# Designing a minibinder for a NeuD-family sugar O-acyltransferase

The target is a bacterial sugar O-acyltransferase of the sialic acid O-acetyltransferase NeuD family.

Target sequence: MAQEIFLFGAGGHAKVVLDIIEKQGLYQVVSIFDDNDSLENKGFCGYRIAGGRSRLLSARDSFGITTGIVAVGDNVNRMELASWMNRSGFDLISAVHPSCQIGHGVHIGSNTVVMAGTVINSDSYIGNSVVVNTAASIDHDCSIGDGVHIGPGCRLCGNVSVGSGTLLGVGTVVIPGIRIGERSIVGAGSVVVKDIPDGVTATGTPCTITTSR

Starting binder sequence: MVDVRDMTSDEFIARRRQLVEEYGPGSEEVIDFLARFFSIFFSDHRTARRHLEANGIDPEIAERVAERMRER

Structure prediction before any mutation:
Amino acid sequence: MAQEIFLFGAGGHAKVVLDIIEKQGLYQVVSIFDDNDSLENKGFCGYRIAGGRSRLLSARDSFGITTGIVAVGDNVNRMELASWMNRSGFDLISAVHPSCQIGHGVHIGSNTVVMAGTVINSDSYIGNSVVVNTAASIDHDCSIGDGVHIGPGCRLCGNVSVGSGTLLGVGTVVIPGIRIGERSIVGAGSVVVKDIPDGVTATGTPCTITTSR
Amino acid sequence: MVDVRDMTSDEFIARRRQLVEEYGPGSEEVIDFLARFFSIFFSDHRTARRHLEANGIDPEIAERVAERMRER
């Protein structure tokens, strides 16, 4: 029998994560939670949403449900929830779509989602609570920090680093050897040809800084 | 009657014990109470049944609870 887990999150991102978990065949989602009180007891993908964090604690205490995944798209909220769960005695798994092509020596952290059609080449490091969205490619020797979101269709060349909490918008392309800092936003469709510092918004072809955060 | 959605794990255990003592473990009162509480967490009847039995509920009673959950 597949290992029983919870899923925390009941939005559009969570639908995708649930589908990945089903296709992996390693886990069975037995209960779904969301911090939005207005969603409590509403239907979601054939489940009823049990409630928020206090309800998850009740599930832990009543049924021994201690393993799960945070399926929240917002980087800050996803990392905060994961931190709370670690402190509360929960273990977090990762959801990796079976269609993914994962090279030798790749590390994938906990609470990370790797969506359909993704390629991650050799010796790349993917941190915790990362989203590698649909059809993205991460070439060899990349370093992806915790809480990063790699948007759909992003193309990272070899030896690229992306700092914790950064969002790469859909279709961003990054040439070899680039460092992208922490907590930055790279706009959709950007062509990144120079390093991007921490805490900025950058966009365009070529990608340039538009605001400091 | 206290709404099961407001109960902690300890309150659930205590209330179940009280209902079993008053009405019996196979009573409609106990079956309905278990169905309402387990329905908060489980939508799949087979999963709910496994957890009912893991919580010491007689398999025949667990089946009746799972049936009540399907009717909701």

All structures and outcomes here were computed, not measured, and real binding may differ.

## The second helix and flanking loops

The first variant, F38W+F42L+R50L, was made from the starting design, the initial baseline. Binder F38 had rested against target F63, and F42 against target V30, F63 and I65, while R50 had formed a salt bridge with target E4 and a hydrogen bond with Q28. Predicted binding was much weaker. The variant could not be placed reliably on the target, so the cause is uncertain, but it had reshaped a hydrophobic cluster and removed a charge pair together.

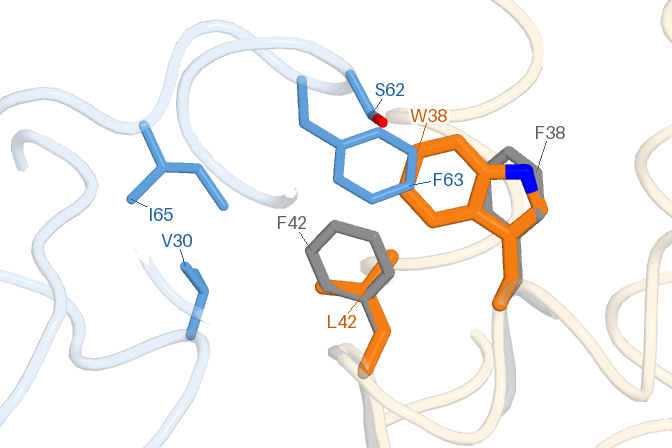
F42L and F38W overlaid on the baseline pose near target V30, F63 and I65, with old side chains gray, new ones orange and target residues blue. Dashes in these pictures mark polar contacts in a single prediction; only those that persist from model to model count as bonds in the text.

In F41V+D44E+R50Q, binder F41 had lain against target R55, S58, A59 and F63, with a backbone hydrogen bond to S31. D44 had grazed target Q28, and R50 had held E4 and Q28. Predicted affinity fell sharply, and no dependable pose emerged. Valine may be too short to span the ring's site, and glutamine cannot form a salt bridge.

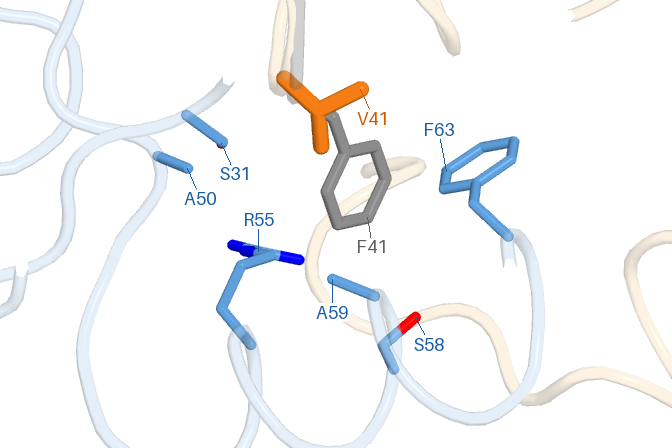
F41V overlaid on the baseline pose among target S31, R55, S58, A59 and F63.

R5A+S9A+F37Y changed binder R5, which had met target E40, N41 and R55; S9, which had touched target D61 and hydrogen-bonded to S62; and F37, which had touched target F63. The combination was predicted to be neutral and was not kept. A5 lost the salt bridge to E40 but retained a backbone bond to R55. A9 lost the bond to S62, while Y37 gained one, so losses and gains may have balanced.

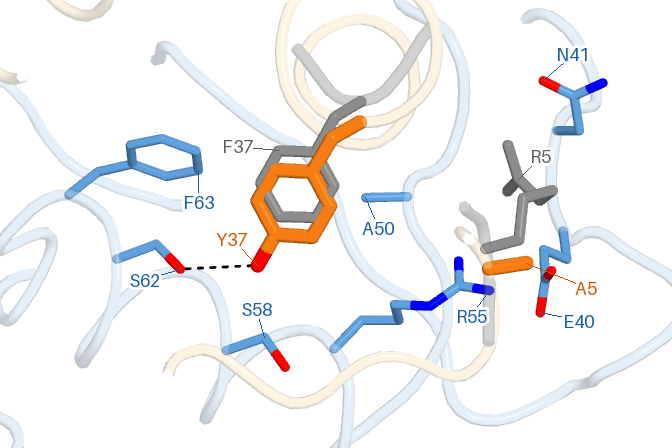
R5A and F37Y with target E40, N41, R55, S62 and F63.

R5F+F41Y+D44T altered the binder's partners for target E40, the R55–F63 surface and Q28, respectively. It was expected to be a much weaker binder. F5 kept only the backbone bond, T44 had no stable contact, and Y41 lost target S58. Since removing R5 had been tolerated in the previous variant, a poor fit for tyrosine's hydroxyl is one plausible explanation.

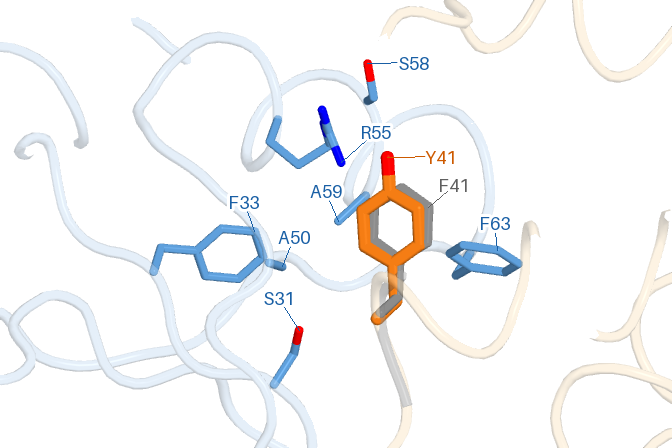
F41Y beside target S31, R55, S58, A59 and F63.

R5E+F42V+D44I replaced the arginine paired with target E40, the ring against target V30, F63 and I65, and the aspartate near Q28. Predicted affinity was far lower, with no trustworthy binding geometry. E5 could have repelled target E40, and V42 offered less hydrophobic surface.

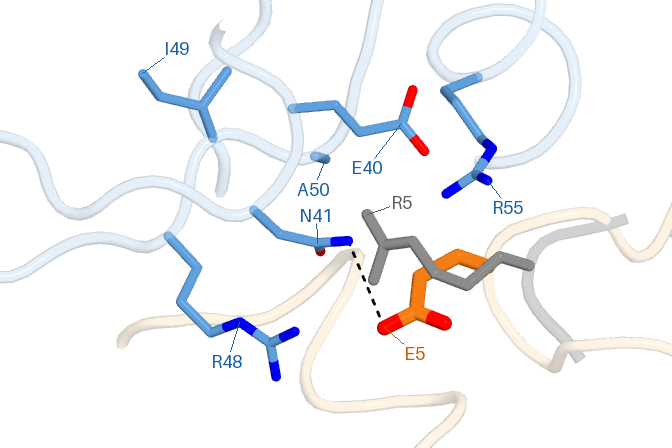
R5E near target E40, N41 and R55.

F37P+I40P+R50V changed two residues in the binder's second helix, F37 against target F63 and I40 against target A50 and R55, along with the arginine at target E4. These edits were predicted to be strongly deleterious, and the complex was poorly defined. Proline lacks a backbone NH, so two of them may have distorted the helix, besides the loss of R50's charge.

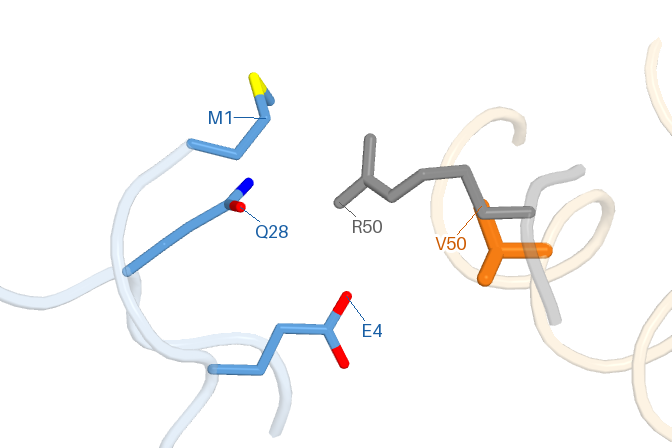
R50V overlaid on the baseline pose near target M1, E4 and Q28.

F41Y+F42L+R50Q substituted both neighboring rings that touched target F63, plus the arginine holding E4 and Q28. Predicted binding was again much weaker, without a reliable pose. Each edit had already appeared in a much weaker variant, but none alone, so their shares remained unknown.

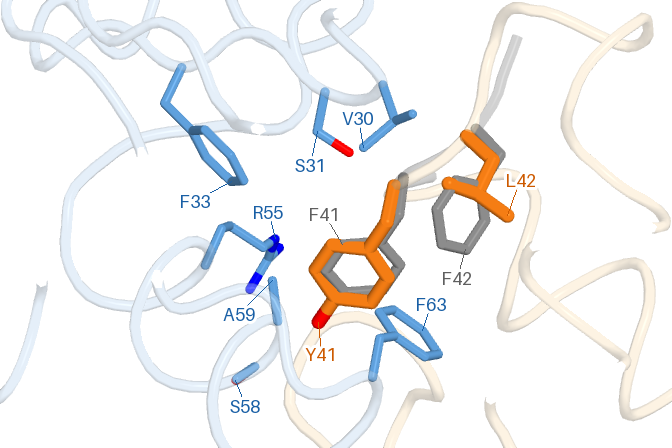
F41Y and F42L with target V30, S31, R55, A59 and F63.

## The rim of the interface and the third helix

In T8D+S9A+T47I, binder T8 had made no stable contact, S9 had met target D61 and S62, and T47 had touched target V30 and hydrogen-bonded to Q28. Predicted affinity rose, and this variant became the baseline. D8 brushed target S58, A9 stayed against D61 and S62, and I47 rested on Q28 and V30. Two hydrogen bonds were gone, suggesting that nonpolar contact served at least as well here, perhaps because exposed polar groups can bond to water instead.

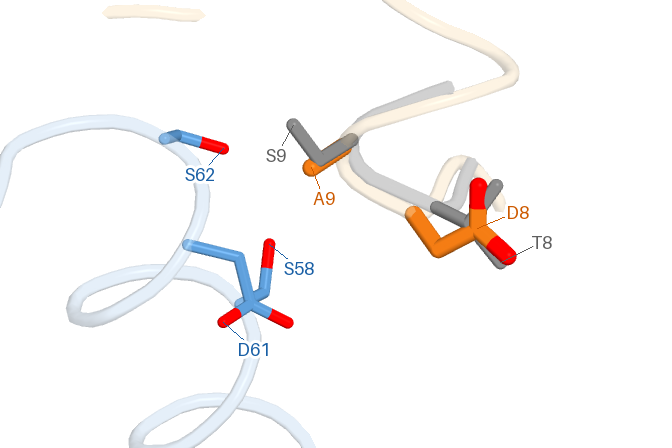
S9A and T8D beside target S58, D61 and S62.

E21A+F33L+H51F changed two binder residues without steady target contacts, plus H51, which had hydrogen-bonded to target E4 and touched F63. Predicted binding was weaker, and the baseline stood. F51 lost the hydrogen bond but reached target V30 and I65 as well as E4 and F63, and binder F41 gained target F33. The contacts did not clearly explain the decline; the other two edits may have disturbed the binder's own fold.

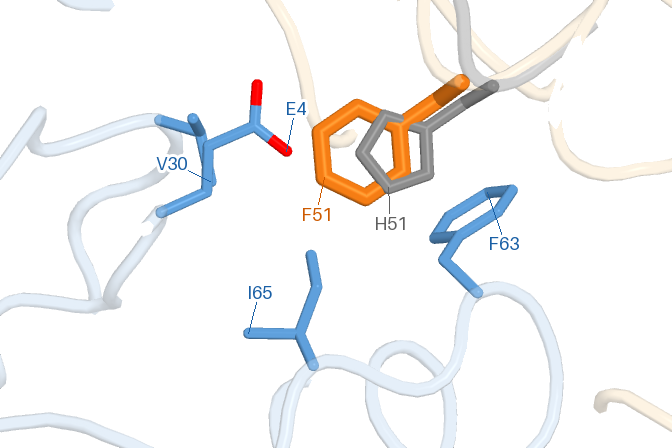
H51F among target E4, V30, F63 and I65.

None of the binder residues changed in D10A+A54R+A66I had touched the target consistently. The variant was expected to be a stronger binder and became the baseline. R54, in the third helix, formed a salt bridge with target E4, and binder F41 gained target F33. A10 and I66 made no stable contact. The additional positive charge at E4 was the most visible explanation, although indirect effects could have contributed.

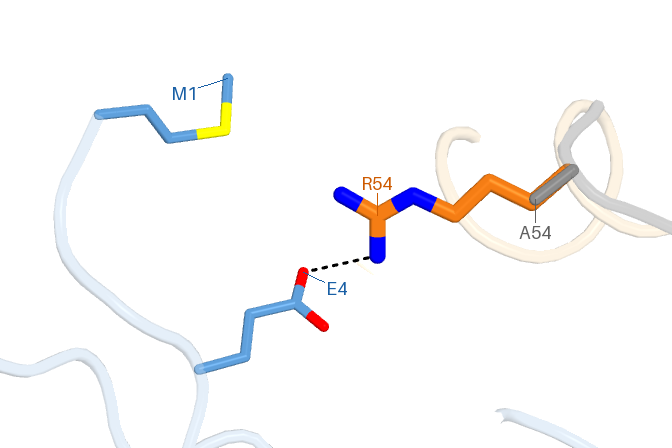
A54R near target M1 and E4.

F37Y+H51F+N55M changed three binder residues around target F63: F37 had also touched target S62, H51 had bonded to E4, and N55 had lightly contacted S62 and F63. Predicted affinity was higher, and all three edits were carried forward. Y37 hydrogen-bonded to target S62, F51 contacted E4, V30, F63 and I65, and M55 skimmed F63. F37Y had earlier appeared in a neutral variant and H51F in a weaker one, so the accompanying edits evidently mattered. With R54 now pairing with E4, histidine's hydrogen bond may have been easier to give up.

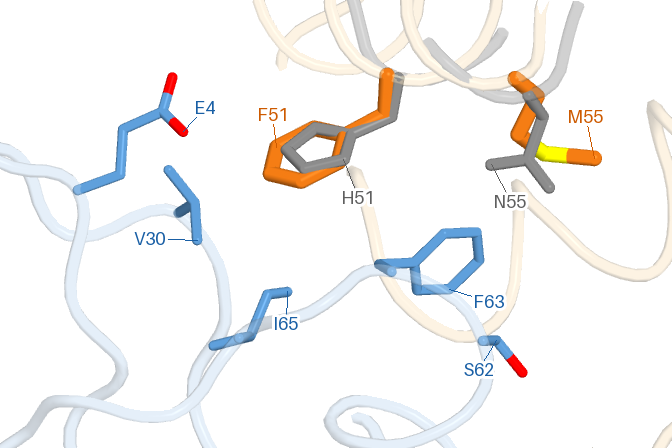
H51F and N55M with target E4, V30, S62, F63 and I65.

R5A+R46A+I61T removed the binder arginine that met target E40, N41 and R55, and changed two residues lacking steady contacts. Predicted binding was essentially unchanged, so the baseline stayed. Of the three new residues, only A5 engaged the target, through the backbone bond to R55. The E40 salt bridge again seemed dispensable, possibly because R5 also sat near the like charge of target R55.

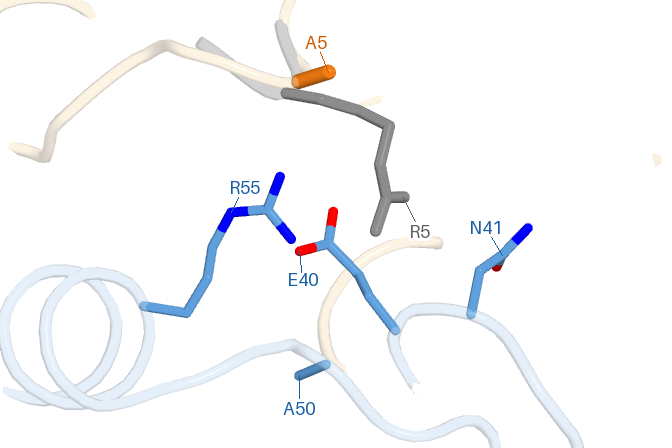
R5A near target E40, N41 and R55.

## The surface around target E4 and F63

In I40V+F51Y+R54E, binder I40 had touched target A50 and R55, F51 had covered target E4, V30, F63 and I65, and R54 had paired with E4. Predicted affinity fell. V40 lost target A50, and Y51 hydrogen-bonded to E4 but lost V30. E54 made no stable contact, and binder R50 lost its bond to target Q28. The new hydrogen bond apparently could not offset reduced packing and a reversed charge near E4.

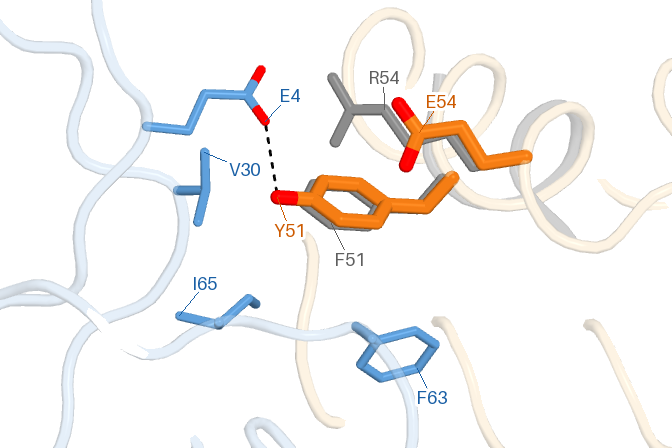
F51Y and R54E with target E4, V30, F63 and I65.

F51V+R54L+M55Q replaced the same ring and arginine, along with the methionine at the edge of target F63. It was predicted to be strongly deleterious. V51 and Q55 touched only F63, and L54 had no steady partner. Binder F42 regained an earlier contact with target V30, but R50 again lost Q28. The smaller side chain at 51 and the missing salt bridge were the likely costs.

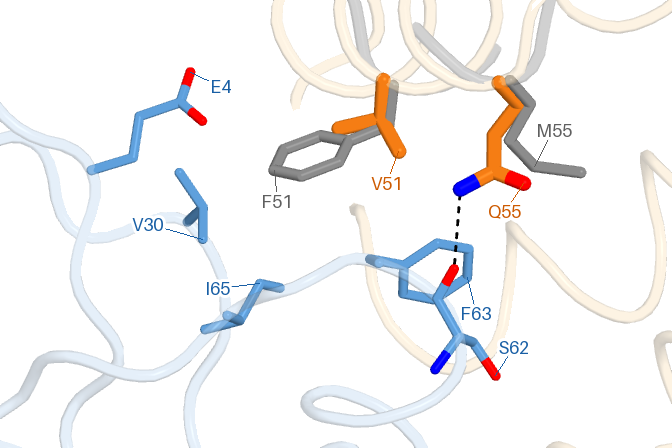
F51V and M55Q near target E4, V30, S62, F63 and I65.

Y37K+R50I+F51R changed the binder's tyrosine at target S62 and F63, its arginine at E4 and Q28, and its ring over the V30–I65 patch. Predicted binding was far weaker. K37 hydrogen-bonded to target S58 and still touched F63, while I50 only grazed M1. R51 paired with target E4, bonded to the F63 backbone and touched I65. Elsewhere, binder D6 paired with target R55, I40 lost R55, and F41 exchanged target S58 for A50. New polar contacts seemingly did not make up for losing two rings and R50.

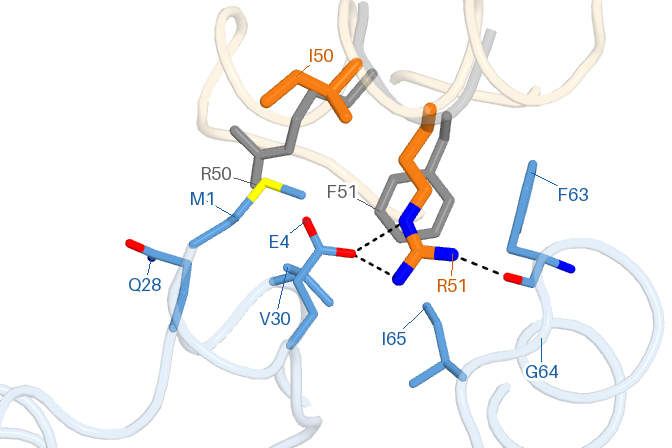
F51R and R50I among target M1, E4, Q28, V30, F63 and I65.

F38A+I40V+F42K altered binder F38 against target F63, I40 against A50 and R55, and F42 against F63 and I65. Predicted affinity dropped steeply, and the binder's position was uncertain. Shrinking two hydrophobic residues and giving a third a charge probably dismantled the cluster around target F63.

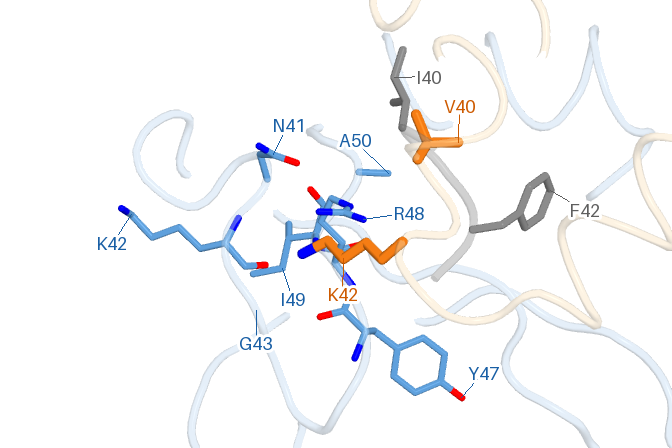
I40V and F42K overlaid on the baseline pose near target N41, Y47, R48 and A50.

## The complete interface

The best design was the baseline established by F37Y+H51F+N55M, carrying T8D+S9A+D10A+F37Y+T47I+H51F+A54R+N55M in all. It was expected to be a much stronger binder than the start, with a confidently modelled interface.

Final binder sequence: MVDVRDMDAAEFIARRRQLVEEYGPGSEEVIDFLARYFSIFFSDHRIARRFLERMGIDPEIAERVIERMRER

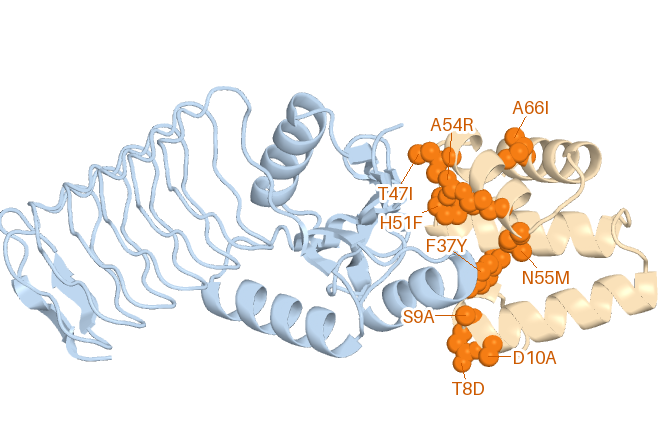
The final complex, with the target pale blue, the binder pale orange and side chains that differ from the start as orange spheres.

Because edits always came in groups, preferences at single positions are inferences. The predictions favor an aromatic cluster around target F63: phenylalanine at binder positions 38, 41, 42 and 51, and tyrosine at 37, where it can also bond to target S62. They favor isoleucine at binder 40, against target A50 and R55, and at 47, against Q28 and V30. Arginines at binder 50 and 54 suit the negative charge of target E4. Backbone-mediated hydrogen bonds to target S31, R48 and R55 complete the interface, while alanine appears sufficient at binder 5 and 9.

The predictions argue against small or charged replacements for the rings, tyrosine at binder 41, proline in the second helix, and neutral or acidic replacements for the arginines facing target E4.